The target is a bacterial MarR family transcriptional regulator: MRQPTDPRELQRLDRQLCFALYSSSLQMTKLYKPVLAPLGLTYPQYLVLLVLWEHDAQPKAQREPIGVGELGRRLYLDSGTLTPLLKRMEIAGLVARTRAADDERRVALSLTDAGRALQRRAAGVPQQVACATGCKLTEISELTTRLQQLRDHVADHLALAA

The starting design is a 91-residue minibinder: NGEKQKEVEKAIKEFLAALIYLAAQPDPDLDAILRVLNRAYYYFEEKDVSPKIASNFFYLAGFILEEEDPKKIEEAVKEYLKFFREEWKKQ

Predicted starting complex, target first:
Amino acid sequence: MRQPTDPRELQRLDRQLCFALYSSSLQMTKLYKPVLAPLGLTYPQYLVLLVLWEHDAQPKAQREPIGVGELGRRLYLDSGTLTPLLKRMEIAGLVARTRAADDERRVALSLTDAGRALQRRAAGVPQQVACATGCKLTEISELTTRLQQLRDHVADHLALAA
Amino acid sequence: NGEKQKEVEKAIKEFLAALIYLAAQPDPDLDAILRVLNRAYYYFEEKDVSPKIASNFFYLAGFILEEEDPKKIEEAVKEYLKFFREEWKKQ
């Protein structure tokens, strides 16, 4: 590979992977805003519901209570971000939080009837967003896989460095 | 091209009719609704339907799933089909 003629090329903003990820995330959030507004949802609230809808679809015999810790691991969010988010969702009547009788630090999360009803109302959101990107299905699938691989590699690196 | 437009429009009407029927049931079947939405999504990919037409279809689908007034649903469908025909000419 030939060296670039500009020794500062790798310091240019448009050469930064981190900024490409950051700015893409900002644009995706903006795309979701008008899509989620009729449902009364913010983007982080929608992500929480995606996790809880998956959990709620499991057969009851196999369903373990889901806590804030598990939700945080699934969403890559810490408790400082999740706690106020979940309080707002509880006030909005979408989720319920229950403390364990023997350990008040353990909080189980569940959907209310209103939170479950939103799944039907949101049924077309994935398709609406996907179409708006202008990407074909194969492009979306490949990009998703590559981004998940990057995320997981970085997470593994950070765990080893800890 | 005009024959492809009629084919796609017919499929759109069939998808919309299915969604309207399912949404109107007393206890709507989420899995059935999702199957219709998924079929429409893969159909639009297969027929290379423009992103603008496809995205607006799913916006309409969300409205149908939430709206209870049949007259408002009928108007929204008419507006979308007008948009579809106009947008198709630009391809």

The site is mainly a helical stretch of the target, running from polar Q119, R120 and R121 past small A123 and G124 to Q127, Q128, A130, C131 and A132, with K136 and L137 just beyond. The binder faces it with its second and third helices. Every mutation below is in the binder, and every residue numbered above 100 belongs to the target. The structures and binding effects are computed rather than measured, so they may be mistaken.

Problem: Y41, on helix 2, rests against the target's Q127, A130, C131 and L137. Relative to the starting design, would Y41S be expected to raise or lower binding?

Solution: Lower it, most likely. The mutant has no reliable modelled pose, probably because serine is too small to cover the ring's patch. The starting design remains the parent sequence, the one we keep mutating until something beats it.

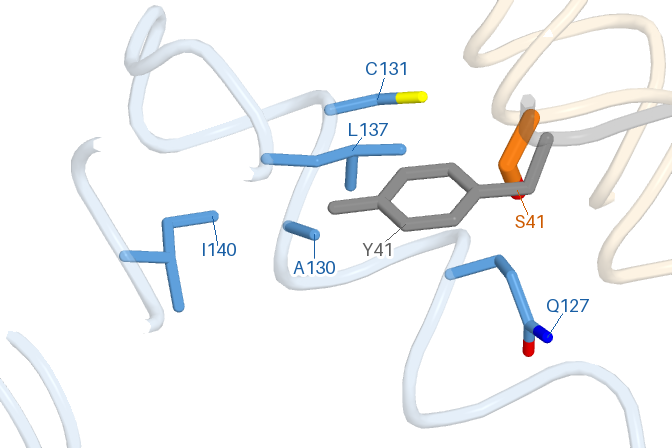
Y41S, with the old side chain in gray, the new one in orange, and target residues including Q127, C131 and L137 in blue. Each close-up shows one of several predicted models, with close polar atoms joined by dashes; the discussion ignores those that don't recur across predictions.

Problem: N38, on helix 2, hydrogen-bonds to the target's Q127. Does N38L compromise binding?

Solution: Yes, predicted binding suffers, and the binder's placement becomes uncertain. Leucine is similar in size but has no amide, so the missing hydrogen bond is a likely cause.

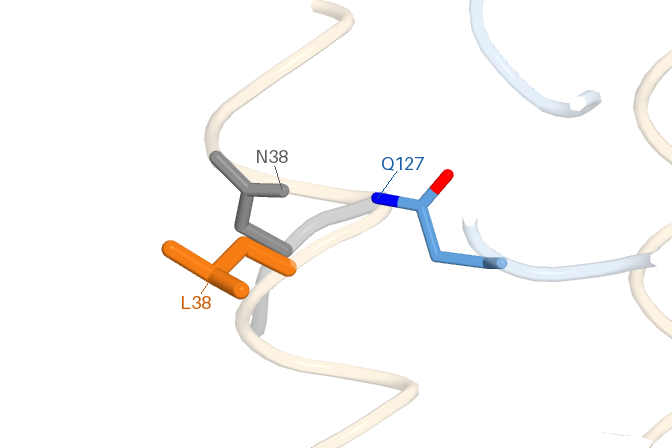
N38L beside the target's Q127.

Problem: E66, on helix 3, lies against the target's R121 and forms a salt bridge with it. Does E66N leave binding intact?

Solution: Yes, and it is predicted to improve it. Asparagine stays against R121 and hydrogen-bonds to both its side chain and its backbone. That may outweigh losing the salt bridge and a backbone hydrogen bond between binder L65 and target R120. E66N joins the parent sequence.

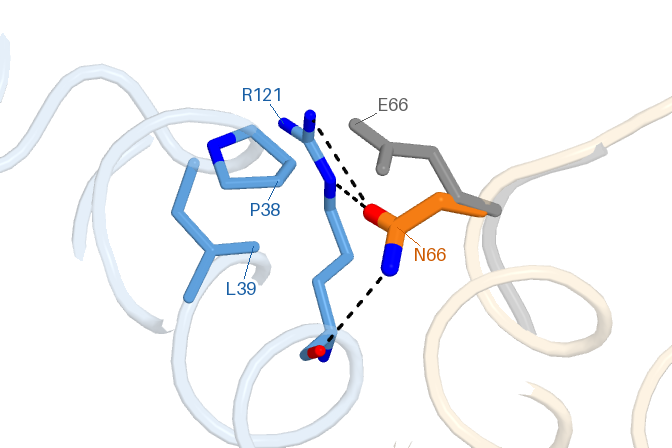
E66N with the target's P38, L39 and R121.

Problem: A54, on helix 3, touches the target's C131. Would A54G be expected to raise or lower binding?

Solution: Neither; it would likely leave binding about the same. Glycine only grazes C131, which suggests that the alanine methyl contributes little. The parent sequence keeps A54.

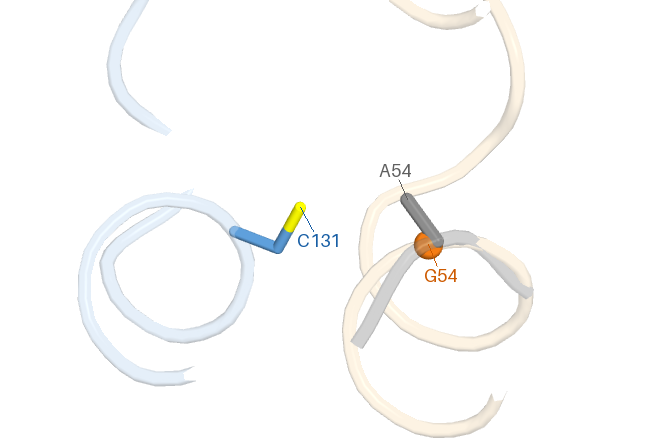
A54G beside the target's C131.

Problem: L30, on helix 2, sits against the target's Q119 and R120. Is binding compromised by L30A?

Solution: Yes, severely, according to the prediction. No convincing bound arrangement emerges. Glutamine and arginine have carbon stems beneath their polar tips, and leucine probably covers these in a way alanine cannot.

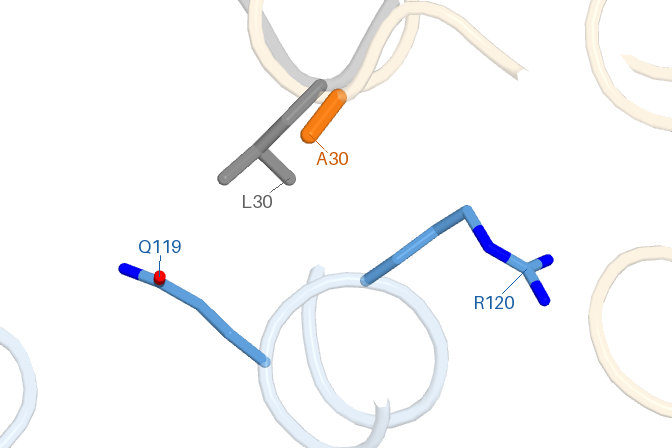
L30A with the target's Q119 and R120.

Problem: Y41A puts a methyl group where the ring spans the target's Q127, A130, C131 and L137. Does it leave binding intact?

Solution: No, it impairs modelled binding. Alanine scarcely reaches Q127 and L137. The binder also loses N38's hydrogen bond to Q127, D48's salt bridge to K136 and P51's contact with G134, so the ring may help seat other parts of the interface.

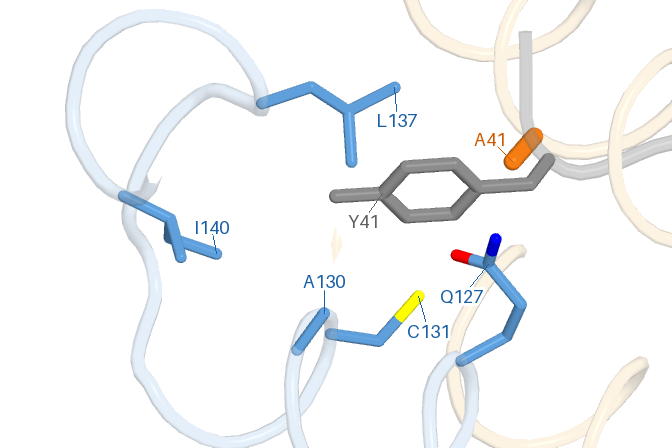
Y41A among the target's Q127, A130, C131 and L137.

Problem: L30K places a charge where leucine meets the target's Q119 and R120. Relative to the parent sequence, should binding rise or fall?

Solution: Fall, most likely, and by a lot. The binder cannot be placed with confidence. Lysine has length but is a poor stand-in for a branched hydrophobic group, and R120 may repel it.

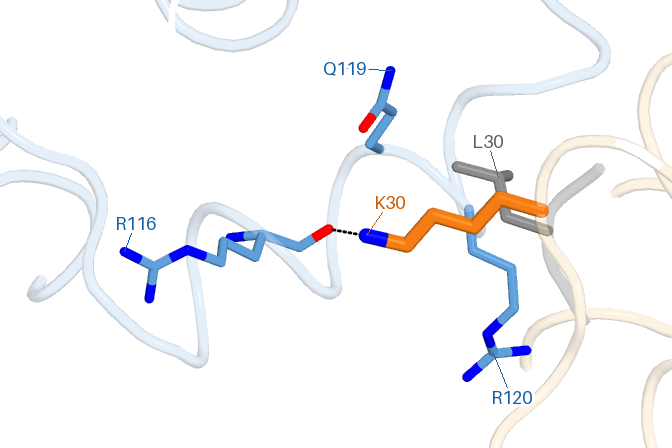
L30K with the target's R116, Q119 and R120.

Problem: Y41W enlarges the ring lying on the target's Q127, A130, C131 and L137. Does it compromise binding?

Solution: No, predicted binding is about the same. Tryptophan gives up C131 but keeps Q127, A130 and L137, apparently covering enough of the patch. With no clear gain, Y41 stays.

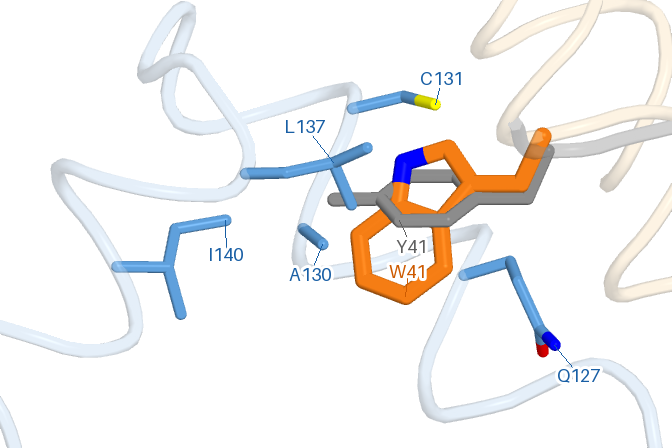
Y41W with the target's Q127, A130, C131 and L137.

Problem: Y41T swaps that same ring, and its surface against Q127, A130, C131 and L137, for a short branched side chain. Is binding left intact?

Solution: No, it is expected to weaken. Threonine holds only L137, and the binder's D48, P51 and A54 lose their respective contacts with K136, G134 and C131. A hydroxyl and a methyl seem no substitute for a ring.

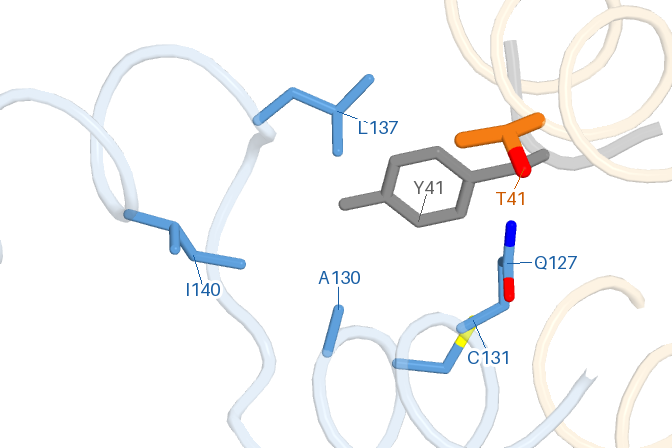
Y41T facing the target's Q127, A130, C131 and L137.

Problem: F58, on helix 3, nestles against the target's Q127, Q128 and C131. Would F58I be expected to raise or lower binding?

Solution: Lower it sharply, most likely. The modelled complex is too uncertain to show new contacts. Isoleucine is still hydrophobic, so the reach and flat shape of phenylalanine probably matter.

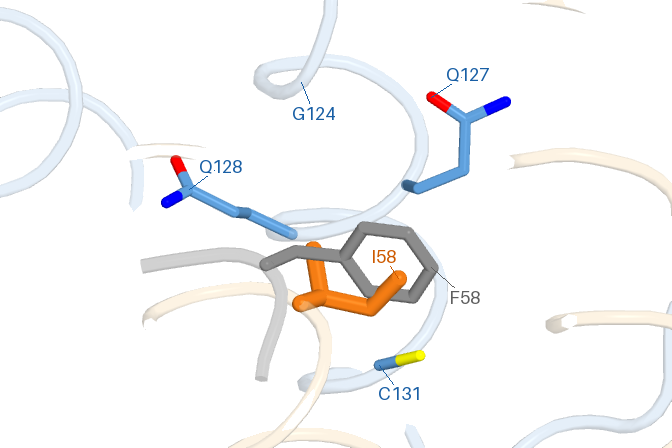
F58I with the target's G124, Q127, Q128 and C131.

Problem: F58S puts a small polar residue where phenylalanine meets Q127, Q128 and C131. Does this compromise binding?

Solution: Yes, the computed loss is large, and again no dependable pose appears. Serine presumably leaves this stretch of the target helix uncovered.

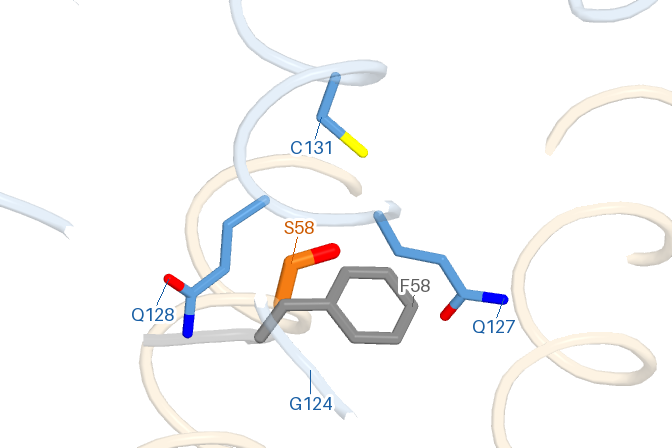
F58S facing the target's G124, Q127, Q128 and C131.

Problem: L34, on helix 2, covers the target's A123. Does L34D leave binding intact?

Solution: No, it impairs predicted binding. Aspartate hardly meets A123, and a charge is probably a poor partner for that methyl group. Binder A23 and L65 gain backbone hydrogen bonds to R120, but I33 loses its contact with R120 and D48 its salt bridge to K136.

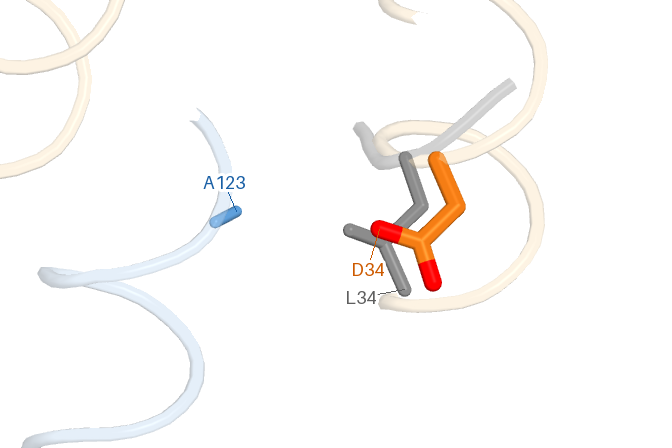
L34D beside the target's A123.

Problem: S55, on helix 3, touches the target's C131 in the parent sequence. Would S55Y be expected to raise or lower binding?

Solution: Raise it, most likely, and substantially. Tyrosine lies across Q128, C131 and A132 and hydrogen-bonds to Q128. This broader contact appears to more than repay the loss of binder P51's contact with G134 and Y59's with Q128. S55Y is carried forward.

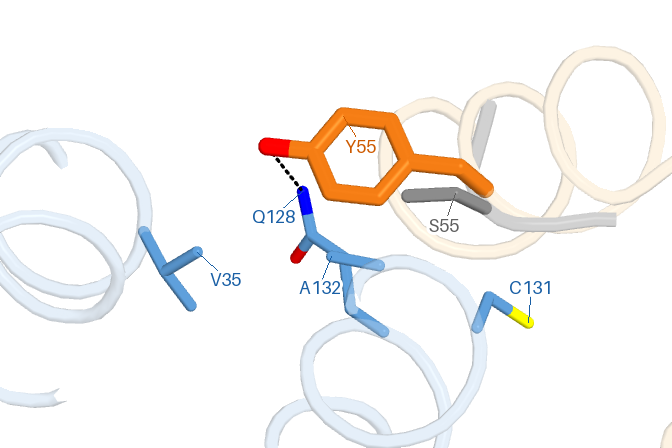
S55Y with the target's V35, Q128, C131 and A132.

Problem: A54L adds bulk next door, where alanine meets the target's C131. Does it compromise binding?

Solution: Yes, predicted binding drops steeply. Leucine still touches C131, so the contacts alone do not explain the result. Crowding is one possibility, since the binder's Y41, Y55 and F58 already surround that cysteine.

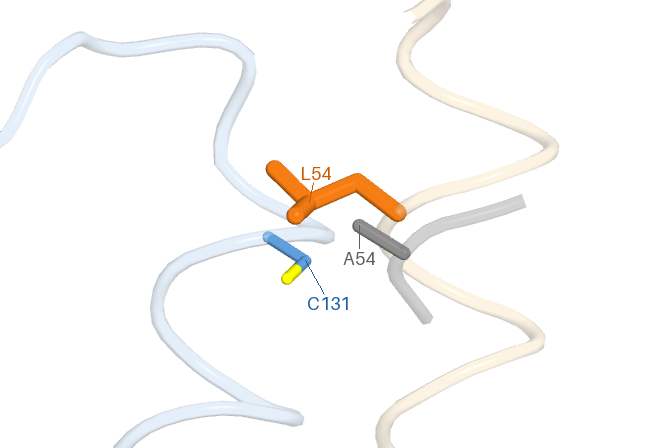
A54L beside the target's C131.

Problem: Y59, on helix 3, now only brushes the target's Q128. Does Y59K leave binding intact?

Solution: Yes, and modelled binding improves. Lysine's contact with Q128 is just as marginal, so the interface offers no clear reason for the gain. Y59K enters the parent sequence.

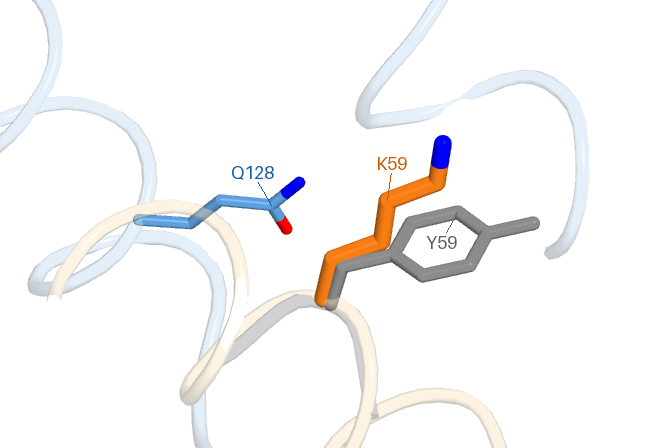
Y59K beside the target's Q128.

Problem: F58L puts leucine in place of the ring against the target's Q127, Q128 and C131. Should we expect binding to rise or fall?

Solution: Fall a long way, most likely. Leucine keeps Q127 and Q128 but no longer reaches C131. Together with isoleucine and serine, this suggests that the position needs the ring's full span.

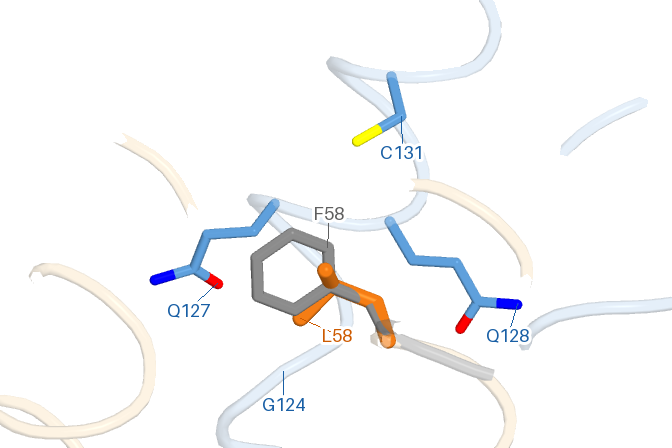
F58L among the target's G124, Q127, Q128 and C131.

Problem: Y55 hydrogen-bonds to the target's Q128 and rests on Q128, C131 and A132. Does the reversion Y55S compromise binding?

Solution: Yes, computed binding is weaker. Serine touches only C131, and although binder P51 regains G134, that does not seem to replace the tyrosine's packing and hydrogen bond. Y55 stays.

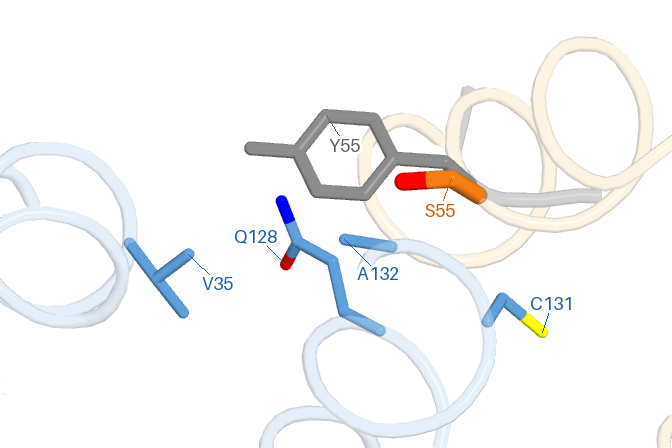
Y55S with the target's V35, Q128, C131 and A132.

Problem: Y41F removes the hydroxyl from the ring on the target's Q127, A130, C131 and L137. Does it leave binding intact?

Solution: Yes, predicted binding is essentially untouched. Phenylalanine keeps the same partners, which suggests that the ring does the work and the hydroxyl is dispensable. The parent sequence keeps Y41.

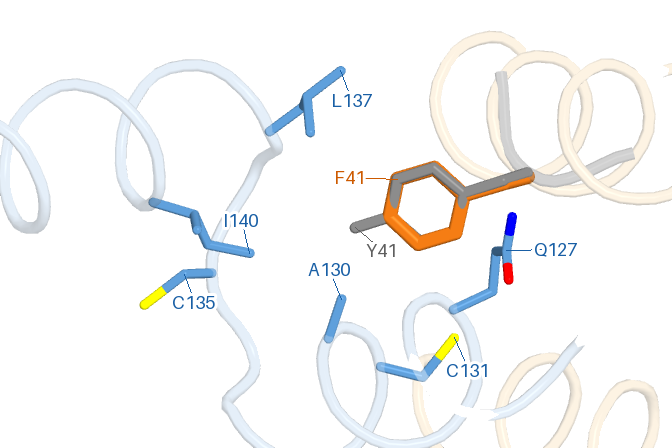
Y41F with the target's Q127, A130, C131 and L137.

The best design of the series is S55Y+Y59K+E66N, which has a confidently modelled interface and is predicted to bind far better than the start: NGEKQKEVEKAIKEFLAALIYLAAQPDPDLDAILRVLNRAYYYFEEKDVSPKIAYNFFKLAGFILNEEDPKKIEEAVKEYLKFFREEWKKQ

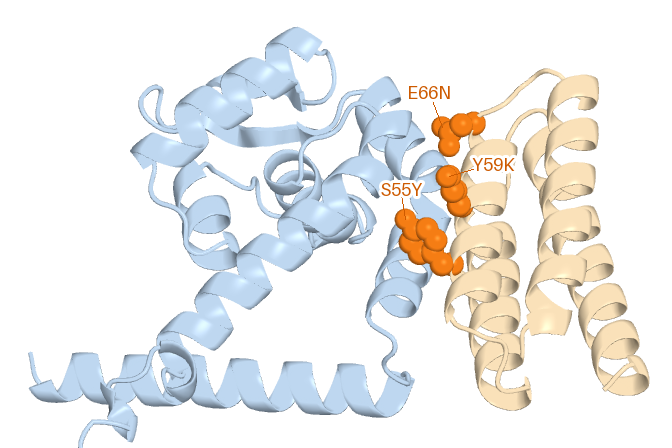
The final complex, with the target in pale blue, the binder in pale orange, and the side chains of S55Y+Y59K+E66N as orange spheres.

So what does this target want from a binder? The predictions favor aromatic rings gathered around the target's Q127, Q128 and C131. Binder position 41 accepts tyrosine, phenylalanine or tryptophan, position 58 strongly prefers phenylalanine to the alternatives tried, and position 55 gains from a tyrosine that both packs and hydrogen-bonds. Beside them, position 54 does best kept small, as alanine or glycine.

Further along, the predictions favor leucine at binder position 30 against the target's Q119 and R120, and at 34 over A123. Asparagines at 38 and 66 supply hydrogen bonds to Q127 and R121, and lysine is preferred to tyrosine at 59 for reasons that remain unclear. The changes to avoid, by the same predictions, are removing a ring at 41, 55 or 58, shortening L30, putting lysine at 30 or aspartate at 34, and placing leucine at 38 or 54.